The target was UPF0250 protein GCM10007876_29280 from Oceanospirillaceae.

Target sequence: MQNQEPPKIEFPCPGYPIKVLGENAHDFQDFVIETLRGLMPEDDIDLLGMRSAPSRNGRFLSITVKIVAQSEGHLSTIHETFMSSSRVRMVL

Starting nanobody, numbered sequentially along the chain: QVQLVETGGGLVQPGGSLRLSCTASGFISNINFMTWYRQAPGKQRELVAVIMVENDKANYTDSVRGRFTISRDNTKNMVYLQMNSLKPEDTAVYYCNVGSNRSWGQGTQVTVSS

All structures and changes in binding described here came from computation, not experiment.

## Round 1: M52N+E54S

M52N+E54S was predicted to be deleterious. In the binder's CDR2, M52 had rested against the target's helical T81 and S84, while E54 grazed S84, S85 and S86. The variant could not be placed reliably, so its contacts were unknown. Trading methionine for a shorter, polar residue may have removed useful packing. The starting design remained the incumbent, the best so far.

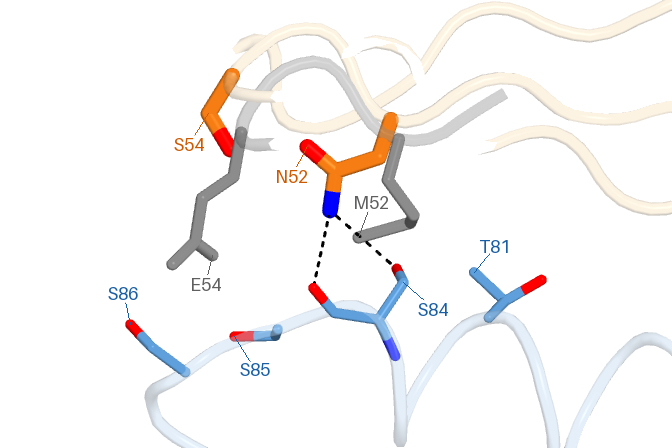
M52N+E54S near target T81, S84, S85 and S86, with old side chains gray, new ones orange and target residues blue. These views use one predicted model apiece and draw its polar contacts as dashes; the text goes by what most predictions agree on, which may be fewer bonds.

## Round 2: V50S+E54R

With V50S+E54R, predicted binding was weaker, and the pair was dropped. The binder's V50, also in CDR2, had leaned on target T77. Serine offered less nonpolar surface there, while arginine reversed the charge at binder position 54. Without a trustworthy model of the complex, neither could be singled out.

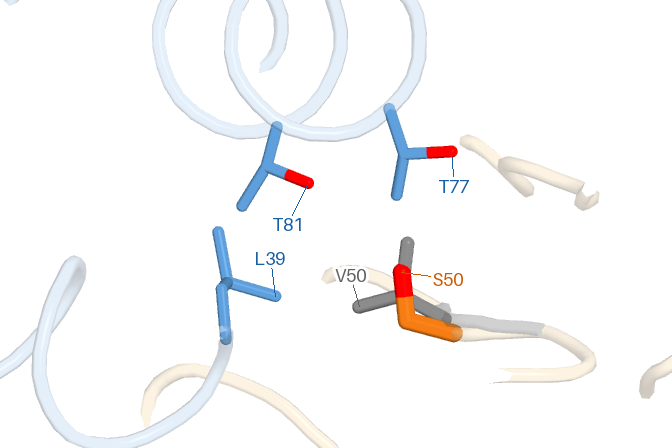
V50S near target L39, T77 and T81, with the variant laid onto the earlier design's pose.

## Round 3: F33V+N55A

F33V+N55A brought a large predicted gain and became the incumbent. In CDR1, the binder's F33 had spanned target T35, G38 and T81, whereas valine sat against G38 alone. Binder position 55 only brushed target S84, before and after.

The nanobody also shifted. Its N32 gained hydrogen bonds to target T35 and the F31 backbone, and its V50 moved from target T77 onto L39. Binder M52 left target S84, and N59 left T77. Glycine exposes a helix backbone to close approach, so the smaller valine may have let the binder settle better over G38, though it was not tested alone.

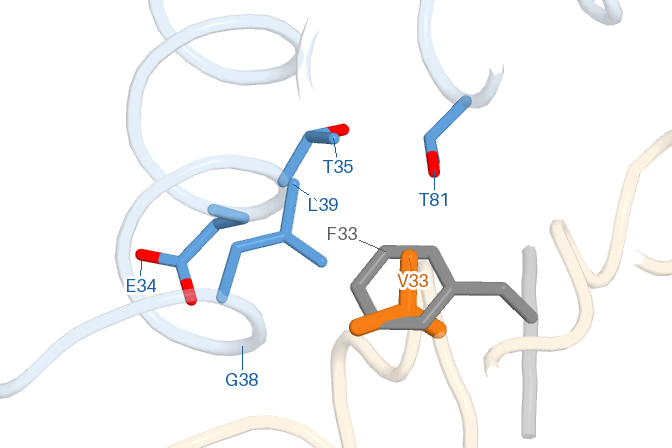
F33V beside target T35, G38, L39 and T81.

## Round 4: N32Q+V33F

The modelled interaction got weaker with N32Q+V33F, which was discarded. The binder's N32 had contacted target F31, E34 and T35, but glutamine kept only F31 and lost the hydrogen bonds. The restored phenylalanine reached target T35, G38, L39 and T81, yet the binder shifted again, and its V50 slid off L39 and back to T77. That reversal suggested that bulk at position 33 changed how the whole nanobody sat.

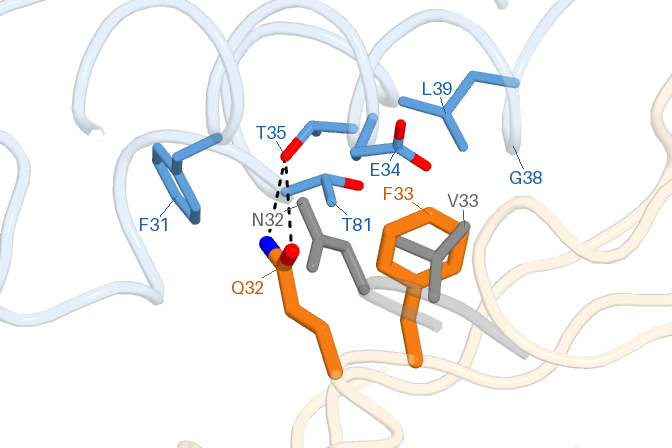
N32Q+V33F among target F31, E34, T35, G38 and L39.

## Round 5: V33L+N101S

V33L+N101S was predicted to destabilize the complex and was not kept. Leucine added target T35 and L39 to valine's G38 contact, but binder N32 lost its hydrogen bond to the F31 backbone, V50 lost T81 and M52 lost S85. In CDR3, the binder's N101 had touched target M40 and hydrogen-bonded to its backbone, while the shorter serine held no lasting contact. Either crowding or the missing bond could have accounted for the result.

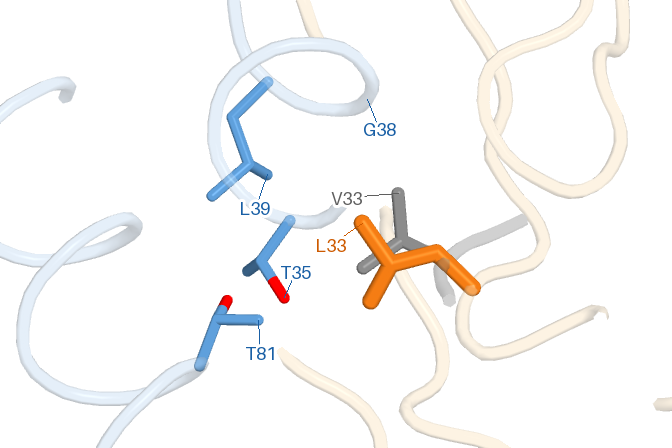
V33L next to target T35, G38, L39 and T81.

## Round 6: V50G+N59S

A large predicted loss followed V50G+N59S, leaving the incumbent in place. The binder's V50 had bridged target L39 and T81, and its N59, in CDR2, had lain against E80. No dependable complex emerged. Glycine would have stripped away the nonpolar bridge and may also have loosened the binder's strand.

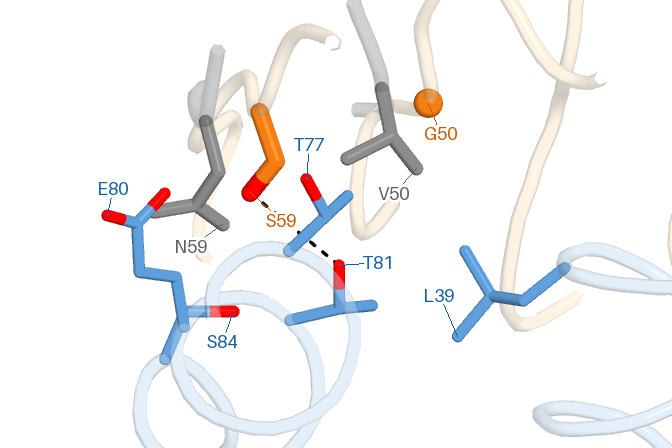
V50G+N59S facing target L39, T77, E80 and T81.

## Round 7: V50Y+N59L

Predicted binding was much weaker with V50Y+N59L, so it too was set aside. The variant's placement was again uncertain. Tyrosine may have been too large for valine's space by target L39 and T81, while leucine removed a polar group beside target E80.

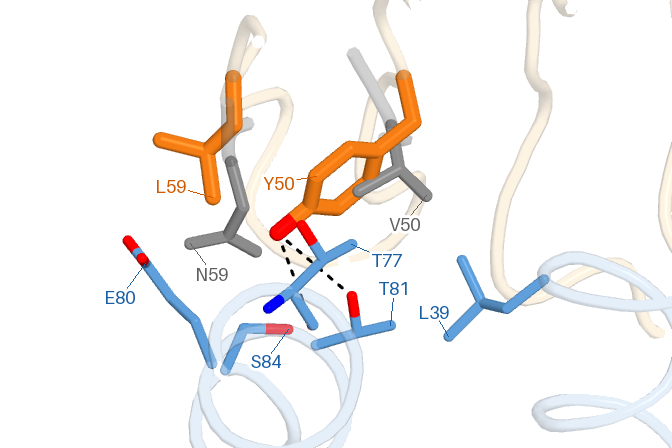
V50Y+N59L facing target L39, T77, E80 and T81.

## Round 8: V33L+S100A

V33L+S100A gave a predicted loss, and the incumbent stood. Leucine touched target T35 as well as G38. In CDR3, the binder's S100 had skimmed target R37, whereas alanine rested on E34. The binder lost the same contacts with target F31, T81 and S85 as in round 5. Since leucine was common to both rounds, it probably disturbed its neighbors' fit.

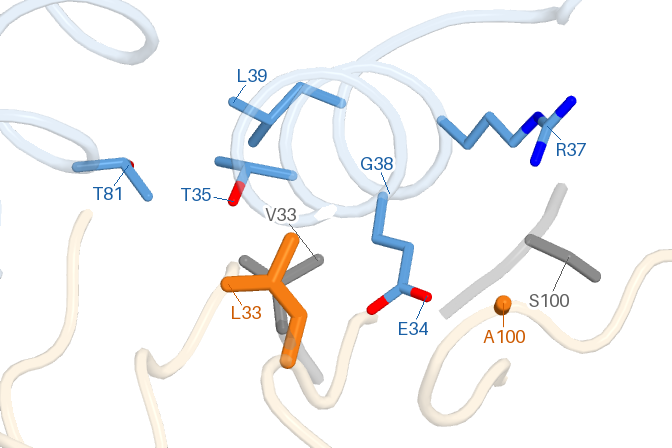
V33L+S100A near target E34, T35, R37 and G38.

## Round 9: N59S+G99L

N59S+G99L was predicted to be neutral and was not adopted. Serine reduced the binder's contact with target E80 to a light touch on E80 and T81. The binder's G99, in CDR3, had been marginally close to target E34, R37 and G38, and leucine found no stable partner. Binder R102 swapped a salt bridge with target E42 for one with E34, while binder E54 left R87. These changes may have been minor or may have cancelled.

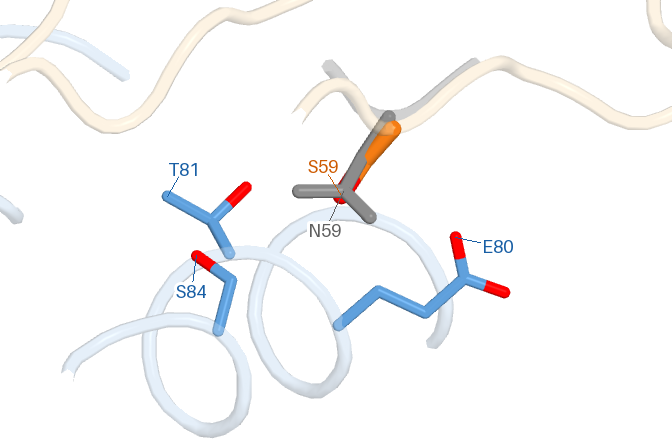
N59S beside target E80, T81 and S84.

## Round 10: V50F+K57R

V50F+K57R was predicted to be strongly deleterious and was rejected. The binder's K57, in CDR2, had lain against target S84, and arginine preserved its charge. Phenylalanine was the more drastic change, putting a ring where valine met target L39 and T81. No reliable arrangement was found, as with the smaller and larger replacements of V50 before it. That pointed to a tight size requirement, although each had come with a second mutation.

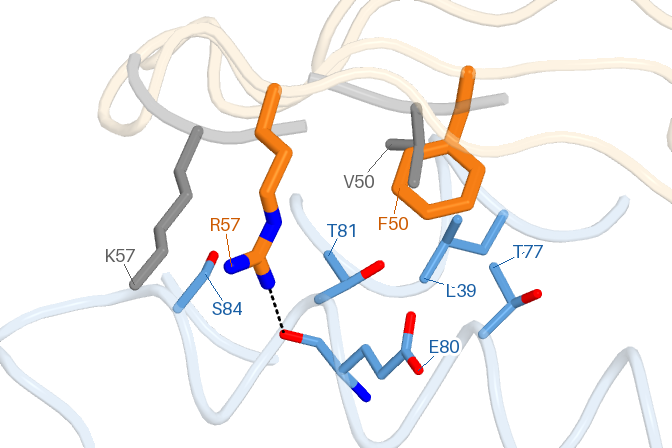
V50F+K57R near target L39, T81 and S84.

## Round 11: N32Y+N59S

The modelled interaction got stronger with N32Y+N59S, making it the new incumbent. Tyrosine gave up asparagine's hydrogen bonds to target T35 and the F31 backbone, but lay against F31 and E34. Serine only grazed target T77, E80 and T81. An aromatic ring could plausibly cover the exposed F31 better than a small amide. N59S had also been part of a neutral pair, which hinted at tyrosine as the source of the gain without proving it.

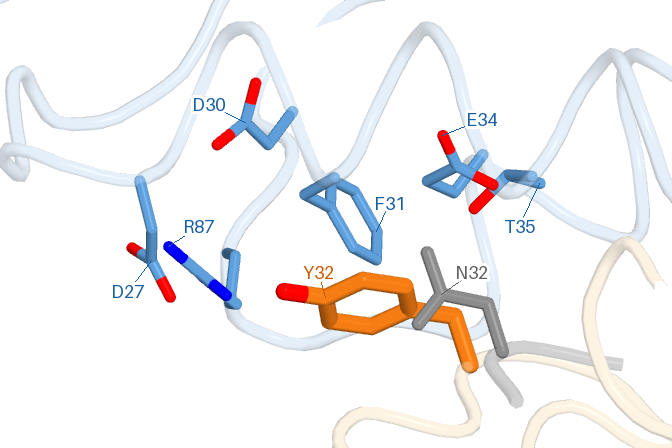
N32Y beside target F31, E34 and T35.

## Round 12: A55L+R102Y

Predicted binding was essentially unchanged by A55L+R102Y, so the incumbent stayed. Leucine merely brushed target S84 and S86. In CDR3, the binder's R102 had rested against target R37, and tyrosine made only glancing contact with R37 and E42. Among other adjustments, binder E54 left target R87 and gained a hydrogen bond to the S86 backbone. Both larger nonpolar surfaces apparently found little to cover.

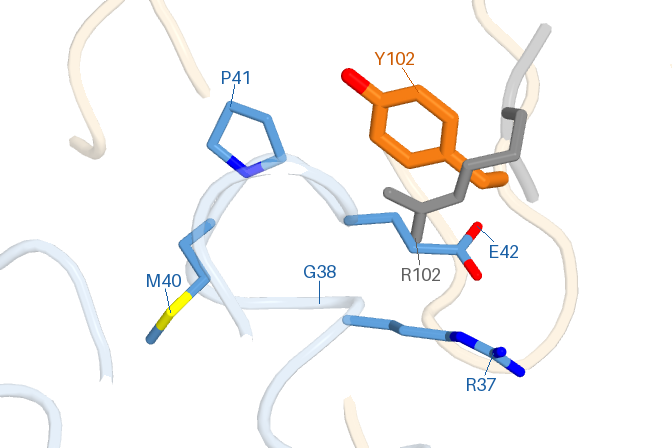
R102Y near target R37, M40 and E42.

## Round 13: Y32F+S59R

Y32F+S59R produced a large predicted loss and was dropped. Phenylalanine kept tyrosine's contacts with target F31 and E34, and arginine formed a salt bridge with target E80. However, binder V33 moved from target G38 to T35, and binder S100 lost its hydrogen bond to E34 and its contact with R37. The new charge pair did not compensate, and the contacts left it unclear whether the missing hydroxyl or the long arginine was responsible.

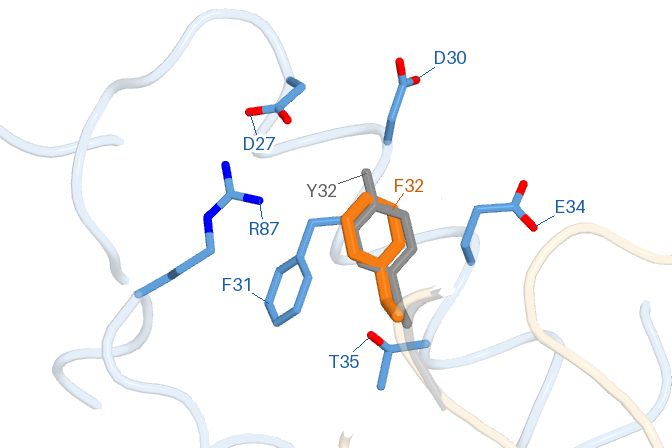
Y32F beside target F31, E34 and T35.

## Round 14: T35P+S59N

Predicted binding was weaker with T35P+S59N, which was not carried forward. The binder's own T35, in CDR1, had only skimmed target G38, as did proline. Asparagine regained contact with target E80, while binder E54 lost R87. These small changes explained little. Proline lacks a backbone NH and may have strained the binder's strand.

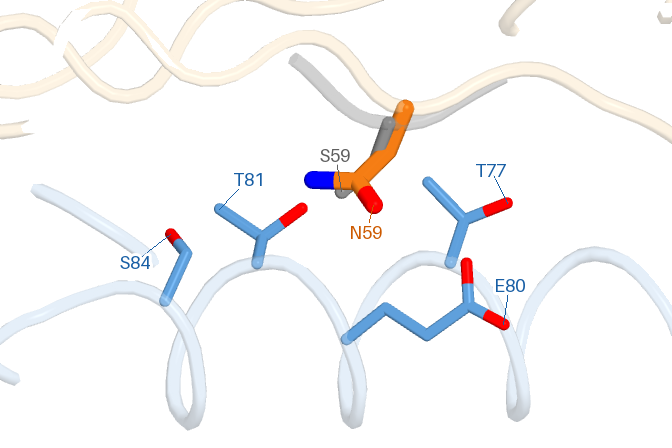
S59N beside target T77, E80 and T81.

## Round 15: A55N+S59I

A55N+S59I was predicted to be beneficial and took over as the incumbent. Where serine had hardly reached target T77, E80 and T81, isoleucine sat against all of them, plausibly covering the threonine methyl groups and the glutamate's carbon chain. The restored N55 hydrogen-bonded to the target's S84 backbone, which alanine's side chain could not do.

Binder E54 left target R87 for S85 and a hydrogen bond to the S86 backbone, and binder N101 bonded to the R37 backbone. Binder M52 lost F31 and S85. Both mutations made new contacts, so the credit could not be divided.

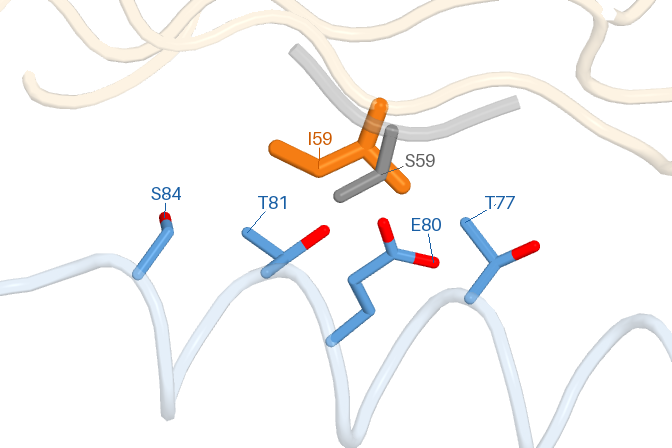
S59I beside target T77, E80 and T81.

## Round 16: E54S+I59Y

E54S+I59Y was predicted to destabilize the complex severely and was discarded. The binder's E54 had hydrogen-bonded to target S85 and S86, and serine, presumably too short, lost that hold on the loop. Tyrosine reached target S84 and bonded to the E80 backbone but gave up T77. The salt bridge from the binder's framework R65 to target E80 also vanished, perhaps displaced by the ring, as did binder N101's bond to the R37 backbone.

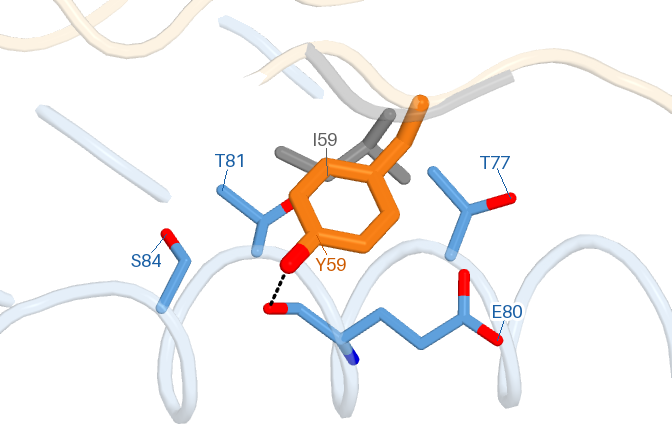
I59Y near target T77, E80, T81 and S84.

## Round 17: I59V+S100D

I59V+S100D left the modelled interaction about level, and the incumbent was retained. Valine kept target T77 and E80 but lost T81. Aspartate only grazed target R37, forming no salt bridge despite the opposite charge. Binder V33 lost target G38, while M52 gained S85 and N101 bonded to the M40 backbone. A smaller branched side chain seemed tolerable at position 59.

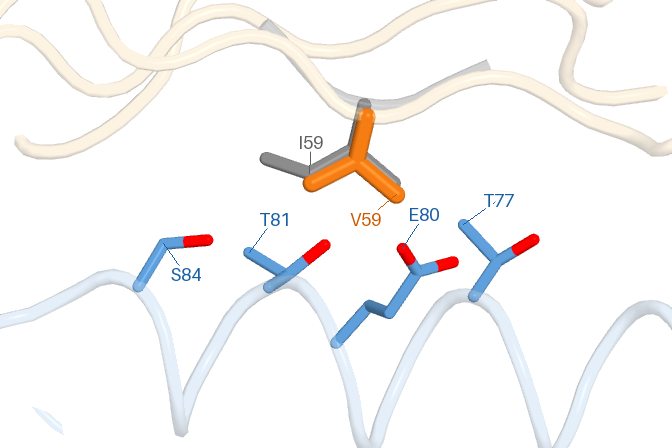
I59V beside target T77, E80 and T81.

## Round 18: Y32F+M52Y

The modelled interaction got much weaker with Y32F+M52Y, and the pair was rejected. Phenylalanine again kept target F31 and E34, while Y52 added F31 and S85 to methionine's T81 contact. Yet binder V33 lost target G38, E54 lost its packing against S85, and N101 lost its bond to the R37 backbone. The ring at position 52 may have crowded the interface. Both variants containing Y32F had fared very poorly, so the hydroxyl may also have mattered, though no contact showed why.

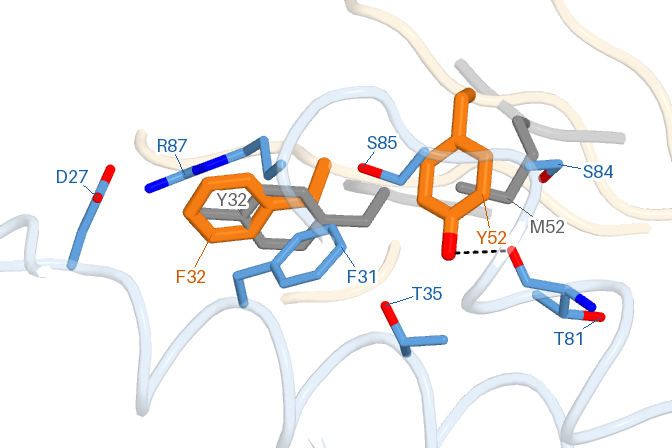
Y32F+M52Y among target F31, T35, T81 and S85.

## What the predictions favored

The best design came from round 15 and carried N32Y+F33V+N59I relative to the start. Its interface was modelled with confidence, and its predicted binding was much stronger.

Final sequence: QVQLVETGGGLVQPGGSLRLSCTASGFISNIYVMTWYRQAPGKQRELVAVIMVENDKAIYTDSVRGRFTISRDNTKNMVYLQMNSLKPEDTAVYYCNVGSNRSWGQGTQVTVSS

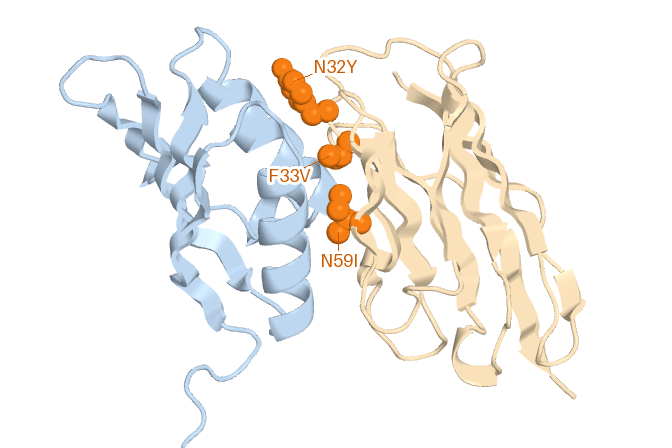
The final complex, with the target pale blue, the binder pale orange and side chains that differ from the start as orange spheres.

The predictions favored compact nonpolar side chains against the target's helices: binder V33 over G38, V50 against L39, flexible M52 on T81, and isoleucine or valine at position 59 along T77 and E80. Framework L47 added contact with target L39 and T77. A ring was favored at binder position 32, specifically tyrosine, against target F31 and E34.

Polar groups completed the modelled interface. Binder E54 and N55 hydrogen-bonded to the target's S84 to S86 stretch, with K57 resting on S84. Binder Y37 bonded to the target's G38 and M40 backbone, N101 bonded to the R37 backbone, and R65 paired with E80.

With the caveat that mutations always came in pairs, the predictions argued against enlarging binder position 33, replacing V50 or M52, shortening E54, removing the Y32 hydroxyl, or placing proline at 35 or arginine or tyrosine at 59. Larger side chains that touched more of the target often coincided with lost contacts elsewhere and weaker predicted binding.